Engineer: The target is a bacterial DUF1488 domain-containing protein.

Target sequence: MSQFIGAFEVTSKLTGQTYPCRFSHMWNGIATRHADTIDTKFFVDGQALVVGLAHTAFVKFREKTGRDLTDREASFVAAEYLRERLEEADVRPLYDVAHNDVLRLITQVGIK

Starting minibinder: SSEREMEEFVEKAVVVFEELPLIRPEEREKAREFVRRVYRKASRNPEFLRFLRRLLDIYYENLMAGVDPNEIWRKYIRALMLEKYERFKGR

The two are predicted to dock like this:
């Protein structure tokens, strides 16, 4: 079974442009940018982009459900945020996904 | 000695950043300056600095041994993120 989300495509509803995307790897934002985040790297049309997920949302999920998000689940949450941004043609080198947005996305992708 | 300890941390961090990778070789000096700022801020809390050093050492030793970054995350780092939250709440 795949440990993370793999490759996917997003088509911008604004421009019609299609972005080939793939997940690369996950790390902590503490040591690299002094942020309490779980950072993910994607390649979007060959360009590296980072989606950083507020770690406090992971703690909240654990408090509510009694289990941890899996690495696979976290990669789907990050990818869903990236999809939302690319549909709006909002391409950035770094996206900071705030606590409440992470929790919303957990629900949106069907994680329980 | 304190400055020596900081510069050793900085150089190890830059190696880790290159091996993950998070930076390109031409970005090394910018990365050094950034890590110095992180170290100085963290040094105000010796327990937190020890935590950062432990985190960096885990990355360094495993990356030098050729371990895939995603395995380093799965085996070690994920649990340390929870430990950081519990011990340092909002730091």
């Amino acid at each position: 079974m795949s440990q993370f989300i793999g490759a996917f495509e997003v088509t911008s509803k604004l421009t019609g442009q299609t972005y080939p995307c793939r997940f690369s790897h996950m790390w902590n934002g503490i040591a690299t940018r002094h942020a309490d985040t779980i950072d993910t790297k994607f390649f979007v049309d060959g360009q590296a982009l980072v989606v950083g997920l507020a770690h406090t949302a992971f703690v909240k999920f654990r408090e509510k459900t009694g289990r941890d998000l899996t690495d696979r689940e976290a990669s789907f949450v990050a990818a869903e945020y990236l999809r939302e941004r690319l549909e709006e043609a909002d391409v950035r080198p770094l996206y900071d996904v705030a606590h409440n947005d992470v929790l919303r996305l957990i629900t949106q992708v069907g994680i329980k | 000695s304190s400055e020596r300890e900081m510069e050793e941390f900085v150089e190890k961090a830059v190696v880790v950043f290159e091996e993950l990778p998070l930076i390109r070789p031409e970005e090394r000096e910018k990365a050094r300056e950034f890590v110095r700022r992180v170290y100085r801020k963290a040094s105000r809390n010796p327990e937190f600095l020890r935590f950062l050093r432990r985190l960096l050492d885990i990355y360094y030793e495993n990356l030098m041994a050729g371990v895939d970054p995603n395995e380093i995350w799965r085996k070690y780092i994920r649990a340390l993120m929870l430990e950081k939250y519990e011990r340092f709440k909002g730091r």

Analyst: All structures and binding changes here are computed predictions, not laboratory measurements.

Engineer: What do Leu82Arg and Lys84His in the binder's fourth helix do?

Analyst: This variant is expected to be a much stronger binder, and becomes the reference for comparison. The starting design has no reliable placement on the target. Now Arg82 forms a salt bridge with target Asp68, despite the like charge of target Arg62 nearby, and His84 rests against target Ile30 and Asp36. Either replacement, or both, could be responsible.

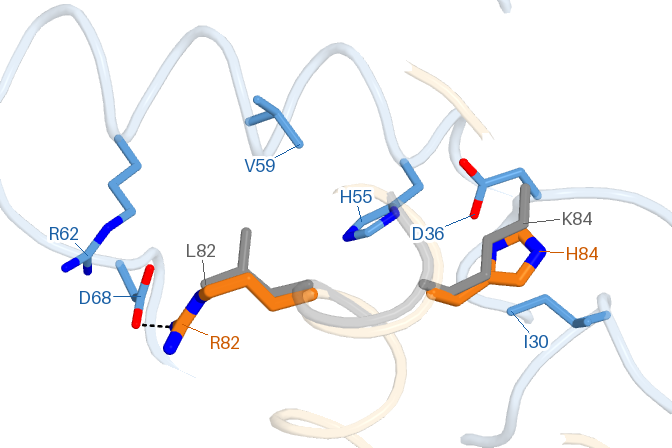
Leu82Arg and Lys84His near target Ile30, Asp36, Arg62 and Asp68, with old side chains gray, new ones orange and target residues blue. The close-ups each come from a single predicted structure, whose polar contacts are dashed; the discussion ignores those that don't recur across predictions.

Engineer: Keeping those, what about Met81Tyr?

Analyst: A much weaker binder is expected, so Met81 stays. The methionine lies against target Asn28, Ile30 and His55, whereas the tyrosine variant cannot be placed with confidence. A rigid ring may not fit where a flexible chain does.

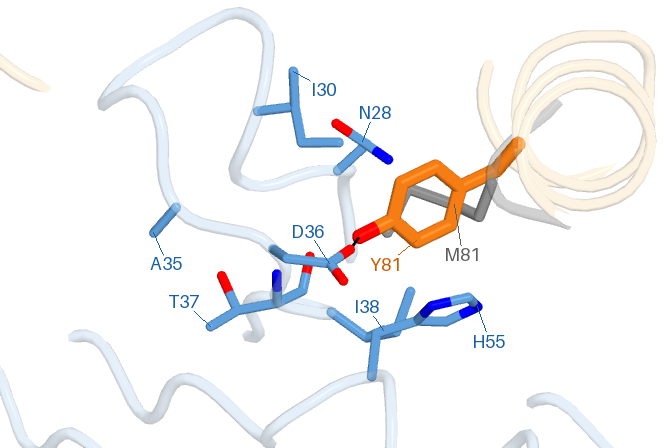
Met81Tyr beside target Asn28, Ile30 and His55.

Engineer: And Pro21Ser, Val35Tyr and Arg74Ala together?

Analyst: They are expected to give a much stronger binder, and all three enter the reference. In the binder's loop, Ser21 keeps proline's backbone hydrogen bond to target Lys41 and adds contact with target Trp27. Val35 had no steady partner, but the longer Tyr35 reaches target Thr32 and hydrogen-bonds to its backbone. Position 74 only grazes the target either way. Binder Leu20 also takes over from Leu22 against target Trp27 and Thr32. No single replacement can be credited.

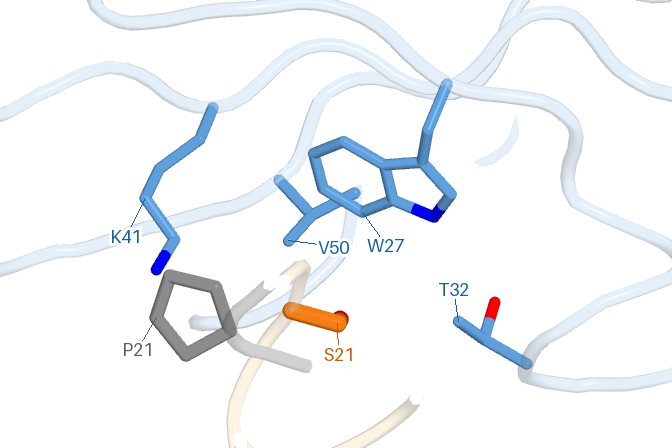
Pro21Ser near target Trp27 and Lys41, with the old binder laid onto the new pose.

Engineer: How do Phe17Lys, Ser21Pro and His84Lys compare?

Analyst: That variant is expected to be a much weaker binder and is dropped. Lys17 adds a hydrogen bond to the backbone of target Thr32, and Lys84 a salt bridge to target Asp36. However, binder positions 21 and 59 both lose their packing against target Trp27, which the new polar contacts may not repay.

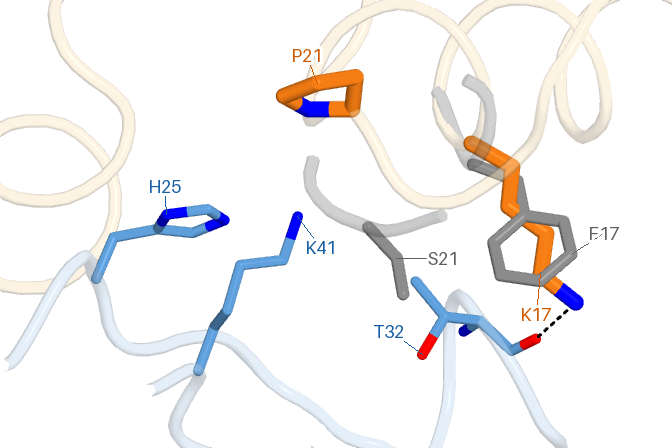
Ser21Pro and Phe17Lys near target His25, Thr32 and Lys41, with the old binder laid onto the new pose.

Engineer: What about Phe34Tyr with Met81Gln?

Analyst: The pair is expected to make a much weaker binder, so neither is kept. Position 34 trades packing against target Arg33 and His34 for a hydrogen bond to the Thr32 backbone. Gln81 hydrogen-bonds to target Asp36 and Thr37 but loses methionine's contact with Ile38. Both sites may prefer nonpolar side chains.

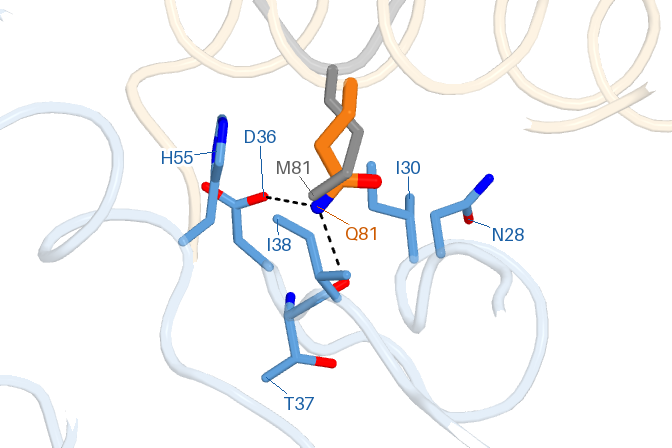
Met81Gln among target Asn28, Asp36, Thr37 and Ile38.

Engineer: Suppose the replacements are Phe17Lys, Leu20Tyr and Tyr59Leu.

Analyst: Expect a weaker binder; the reference stands. Lys17 hydrogen-bonds to target Thr32 instead of packing against it, and Tyr20 leaves that threonine while leaning on target His25. Leu59 still touches target Trp27, but lacks tyrosine's contact with Ala31 and its hydrogen bond to the Asn28 backbone.

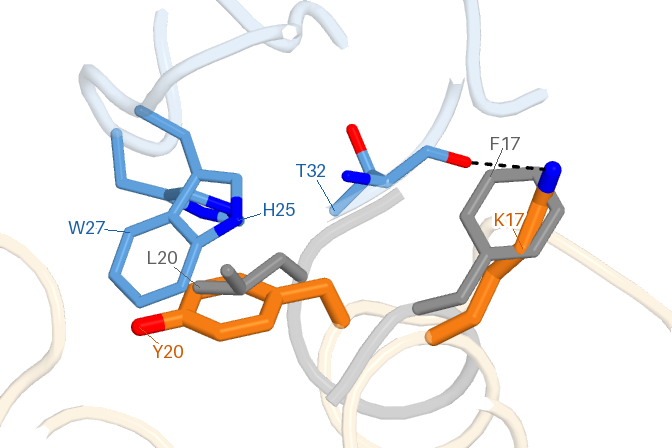
Leu20Tyr and Phe17Lys beside target His25, Trp27 and Thr32.

Engineer: What happens with Ser21Glu, Ile77Leu and Arg78Thr?

Analyst: This is expected to be a much weaker binder and is set aside. In the reference, Ser21 meets target Trp27 and Lys41, Ile77 touches target Asn28, and Arg78 pairs with target Asp71. Threonine cannot supply that salt bridge, but the variant has no dependable pose, so the cause remains uncertain.

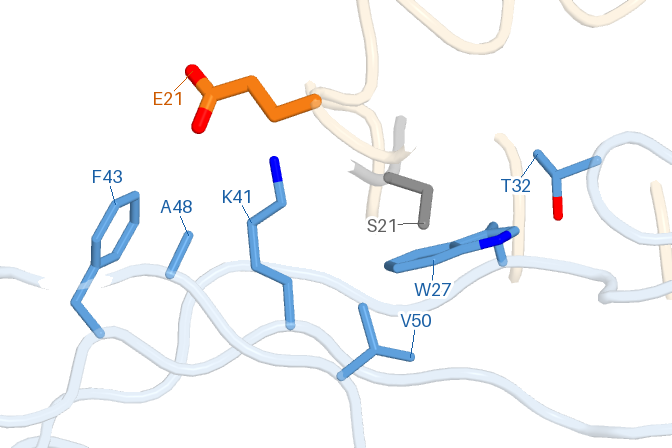
Ser21Glu near target Trp27 and Lys41, with the variant laid onto the earlier design's pose.

Engineer: And Phe17Lys alone?

Analyst: It is expected to yield a weaker binder, so Phe17 remains. The ring's packing against target Thr32 gives way to a hydrogen bond with that residue's backbone, and binder Leu20 loses the same threonine. This suggests that nonpolar contact serves the binder's first helix better here.

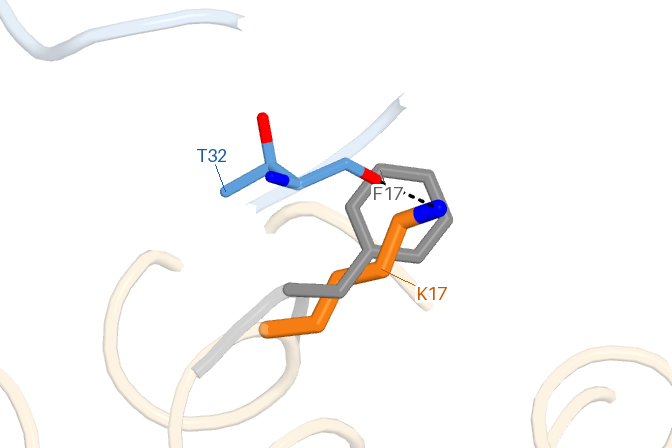
Phe17Lys next to target Thr32.

Engineer: What does Tyr59Arg do in the third helix?

Analyst: The expectation is a much weaker binder, and Tyr59 is retained. Tyrosine lies against target Trp27 and Ala31 while hydrogen-bonding to the Asn28 backbone. With arginine, no convincing complex emerges. It can donate hydrogen bonds, but probably cannot reproduce the ring's fit.

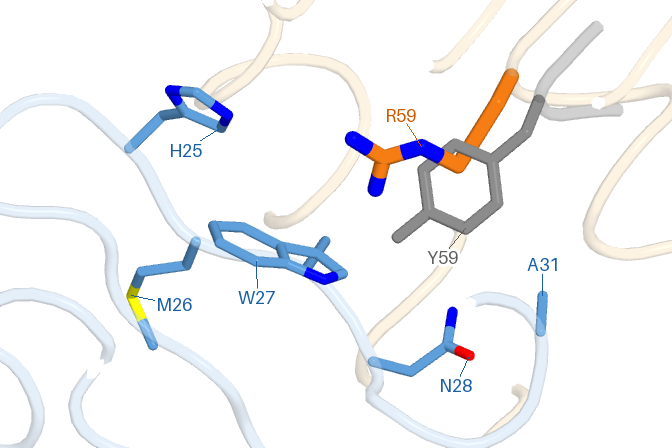
Tyr59Arg near target Trp27, Asn28 and Ala31.

Engineer: How does Phe34Tyr fare by itself?

Analyst: It is expected to be a weaker binder and is not adopted. Phenylalanine sits against target Arg33 and His34, while tyrosine only brushes them and Thr32. The sole difference is a hydroxyl, which may be awkward to accommodate there.

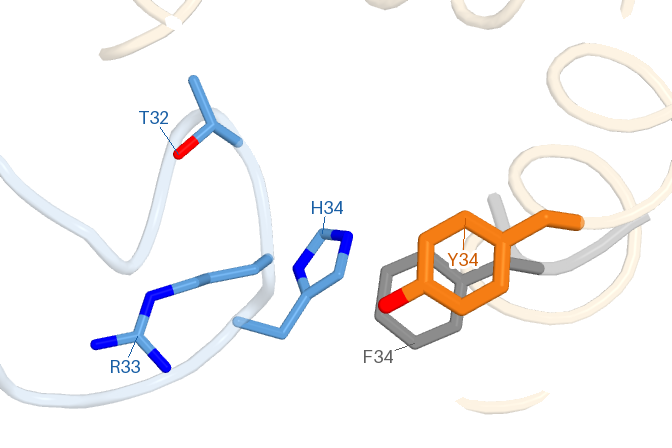
Phe34Tyr beside target Thr32, Arg33 and His34.

Engineer: What about Arg78Phe?

Analyst: A much weaker binder is expected, so Arg78 stays. Phenylalanine finds contacts with target Ile38, Phe58 and Asp68, but gives up the salt bridge to Asp71. Binder Leu20 and Ser21 also come away from target Trp27. Charge pairing appears more valuable at this position than extra hydrophobic surface.

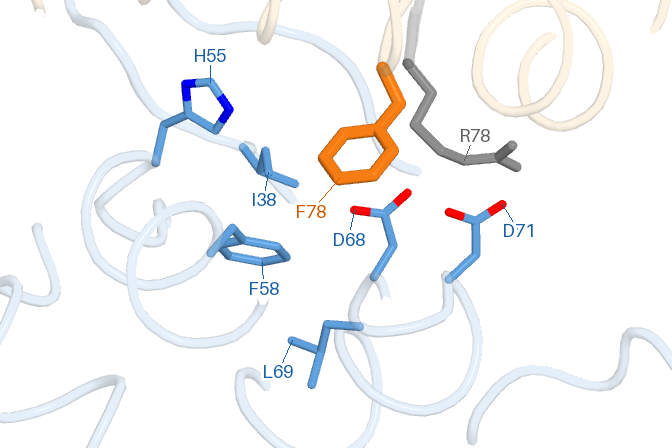
Arg78Phe among target Ile38, Phe58, Asp68 and Asp71.

Engineer: And Leu20Val, Leu55Phe and Tyr59Trp?

Analyst: Together they are expected to produce a much weaker binder, and none carries forward. The shorter Val20 no longer reaches target Thr32. Phe55 and Trp59 both lose target Ala31, and Trp59 hydrogen-bonds to target Asn28 without preserving tyrosine's backbone bond. Larger rings may fit this helical patch poorly, though the three effects cannot be separated.

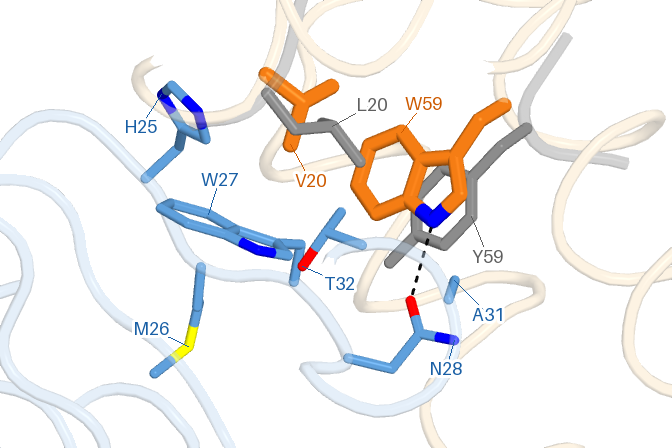
Leu20Val and Tyr59Trp near target Trp27, Asn28, Ala31 and Thr32.

Engineer: What comes of Phe17Met, Asn70Ile and Ala74Leu?

Analyst: That combination is expected to be a much weaker binder, leaving the reference unchanged. It has no trustworthy pose to inspect. Beforehand, Phe17 touches target Thr32, Ala74 skims target Asp71, and Asn70 hydrogen-bonds to the backbone of target Ser24 and Met26. Isoleucine's side chain cannot make those bonds, which is one plausible cause.

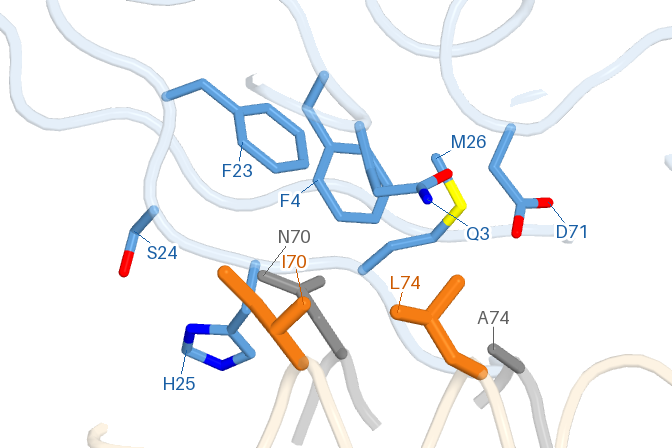
Asn70Ile and Ala74Leu near target Ser24, Met26 and Asp71.

Engineer: What does Ile77Gly do?

Analyst: This variant is expected to be a much stronger binder and becomes the reference. Isoleucine rested against target Asn28, whereas glycine hydrogen-bonds to it through the binder's backbone. Binder Leu55 and Tyr59 also gain packing against that asparagine. Glycine usually costs helix stability, but removing the side chain here seems to let the surfaces fit more closely.

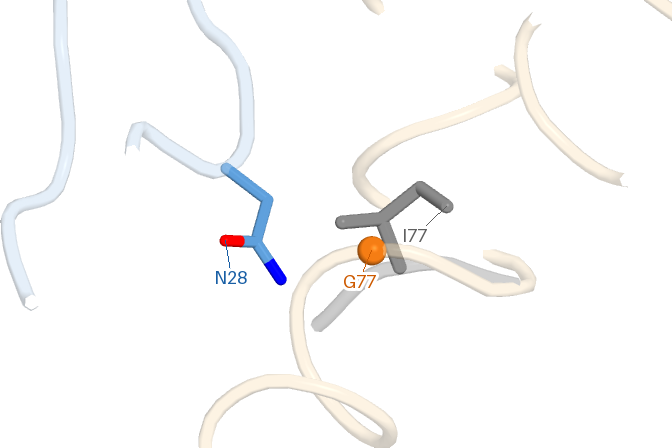
Ile77Gly next to target Asn28.

Engineer: With Gly77 in place, what about Phe17Val?

Analyst: Binding is expected to be about the same, and the reference keeps Phe17. Both side chains lie against target Thr32. Given the earlier lysine result, nonpolar character seems to matter more here than an aromatic ring.

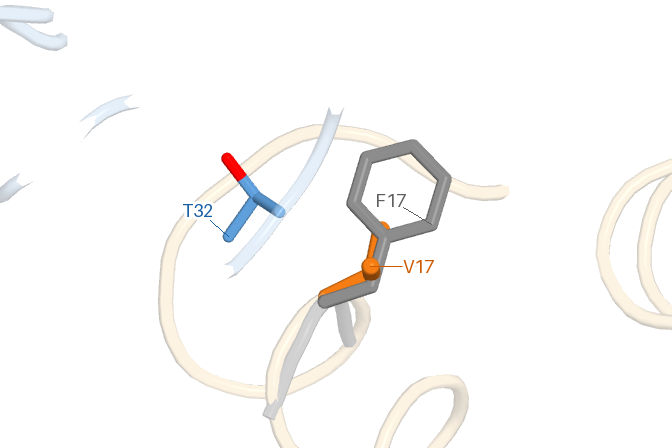
Phe17Val next to target Thr32.

Engineer: And Tyr85Ala?

Analyst: An about equally strong binder is expected, so the reference stands. Tyrosine covers target His55 and Val59, while alanine scarcely reaches His55. Binder Met81 gains contact with target Asp36, which might compensate, or the ring may simply contribute little.

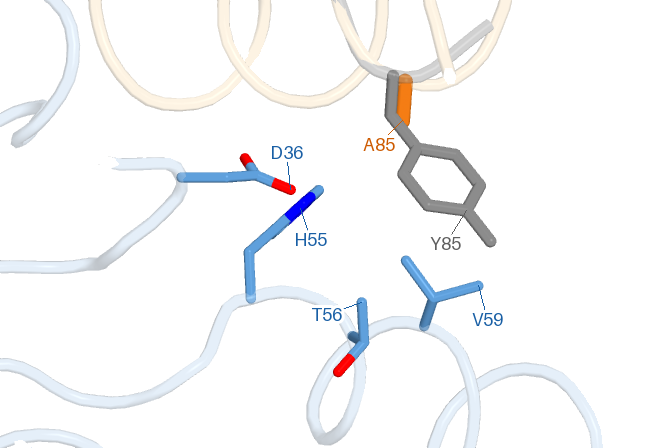
Tyr85Ala near target Asp36, His55 and Val59.

Engineer: How about Leu20His with Leu52Phe?

Analyst: They are expected to make a much weaker binder, and both are dropped. His20 retains contact with target Trp27 and Thr32, but bonds to target His25 through its side chain instead of its backbone. Phe52 keeps target His34 and adds Ile30. The trouble may lie in the binder's loop, where Ser21 loses its packing against target Trp27 and its backbone bond to Lys41, though a side-chain bond takes that bond's place.

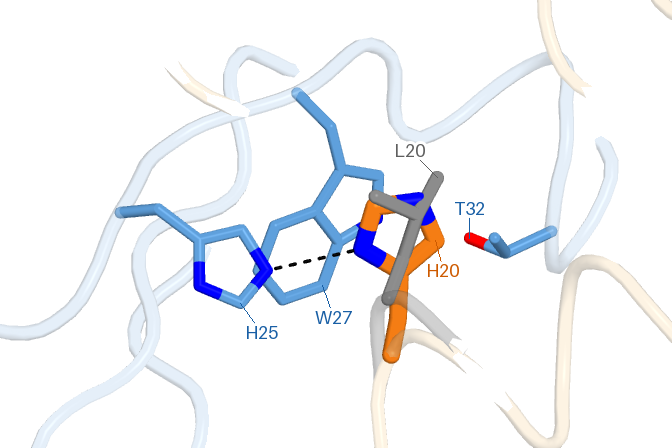
Leu20His beside target His25, Trp27 and Thr32.

Engineer: What is the effect of Asn70Phe?

Analyst: Expect a weaker binder; Asn70 stays. Phenylalanine keeps contact with target Phe4 and reaches Asp71, but loses His25 and both hydrogen bonds to the Ser24 and Met26 backbone. A small amide seems better suited to this target strand.

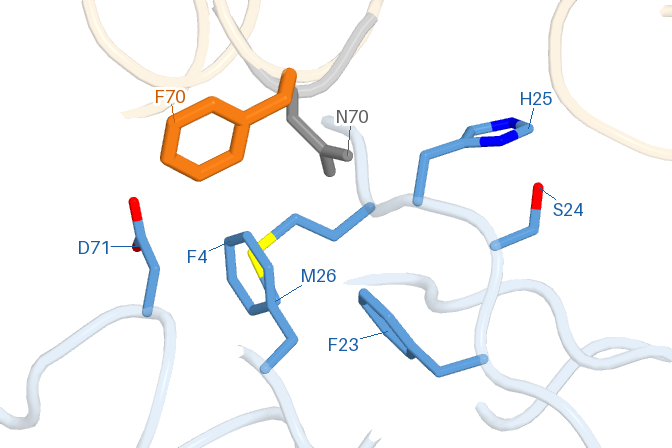
Asn70Phe among target Phe4, Ser24, His25, Met26 and Asp71.

Engineer: And Ser21Asn, Leu55Met and Leu56Met?

Analyst: This variant is expected to be a weaker binder and is not kept. Asn21 loses serine's backbone bond to target Lys41, and Met55 loses target Asn28, although Met56 sits more firmly against target Ala31. Binder Leu22 also leaves target Leu49 and Val50. The losses plausibly outweigh the gains, but no replacement is isolated.

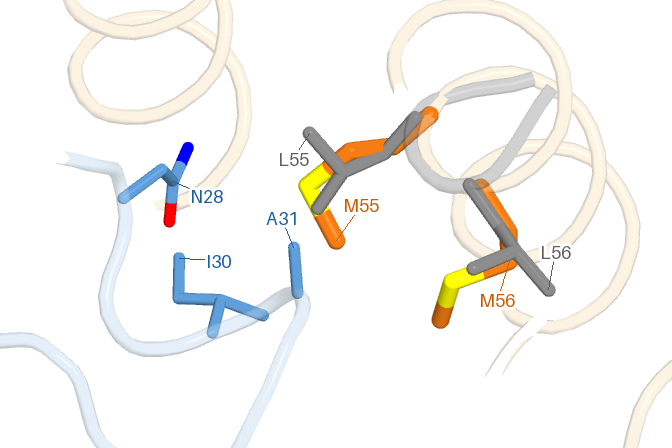
Leu55Met and Leu56Met near target Asn28, Ile30 and Ala31.

Engineer: Which design ranks highest overall?

Analyst: The one carrying Pro21Ser, Val35Tyr, Arg74Ala, Ile77Gly, Leu82Arg and Lys84His. It is expected to be a much stronger binder than the start, and its interface is predicted with confidence.

Final sequence: SSEREMEEFVEKAVVVFEELSLIRPEEREKAREFYRRVYRKASRNPEFLRFLRRLLDIYYENLMAGVDPNEIWAKYGRALMREHYERFKGR

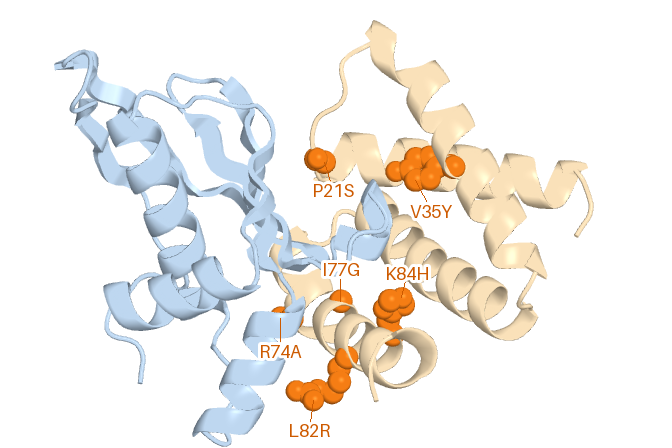
The whole final complex, with the target pale blue, the binder pale orange and side chains that differ from the start as orange spheres.

Engineer: What does this target want from a binder?

Analyst: The predictions favor a close fit along target residues Ser24 to His34. On the binder, that means Asn70 bonding to the strand's backbone, Tyr59 combining ring packing with a hydrogen bond, and Gly77 leaving room for target Asn28. They also favor a nonpolar side chain at binder position 17, phenylalanine at 34, flexible methionine at 81, and arginine at 78 opposite target Asp71.

Binder Leu20, Ser21, Tyr35, Arg82 and His84 are supported only by combined replacements. Binder Trp73 makes extensive contacts but is never varied, while the ring of Tyr85 appears dispensable.

The predictions disfavor lysine at binder position 17, arginine at 59, tyrosine at 34 or 81, and phenylalanine at 70 or 78. Across these variants, a new hydrogen bond or a larger ring tends not to help when it displaces a contact that already suits the target.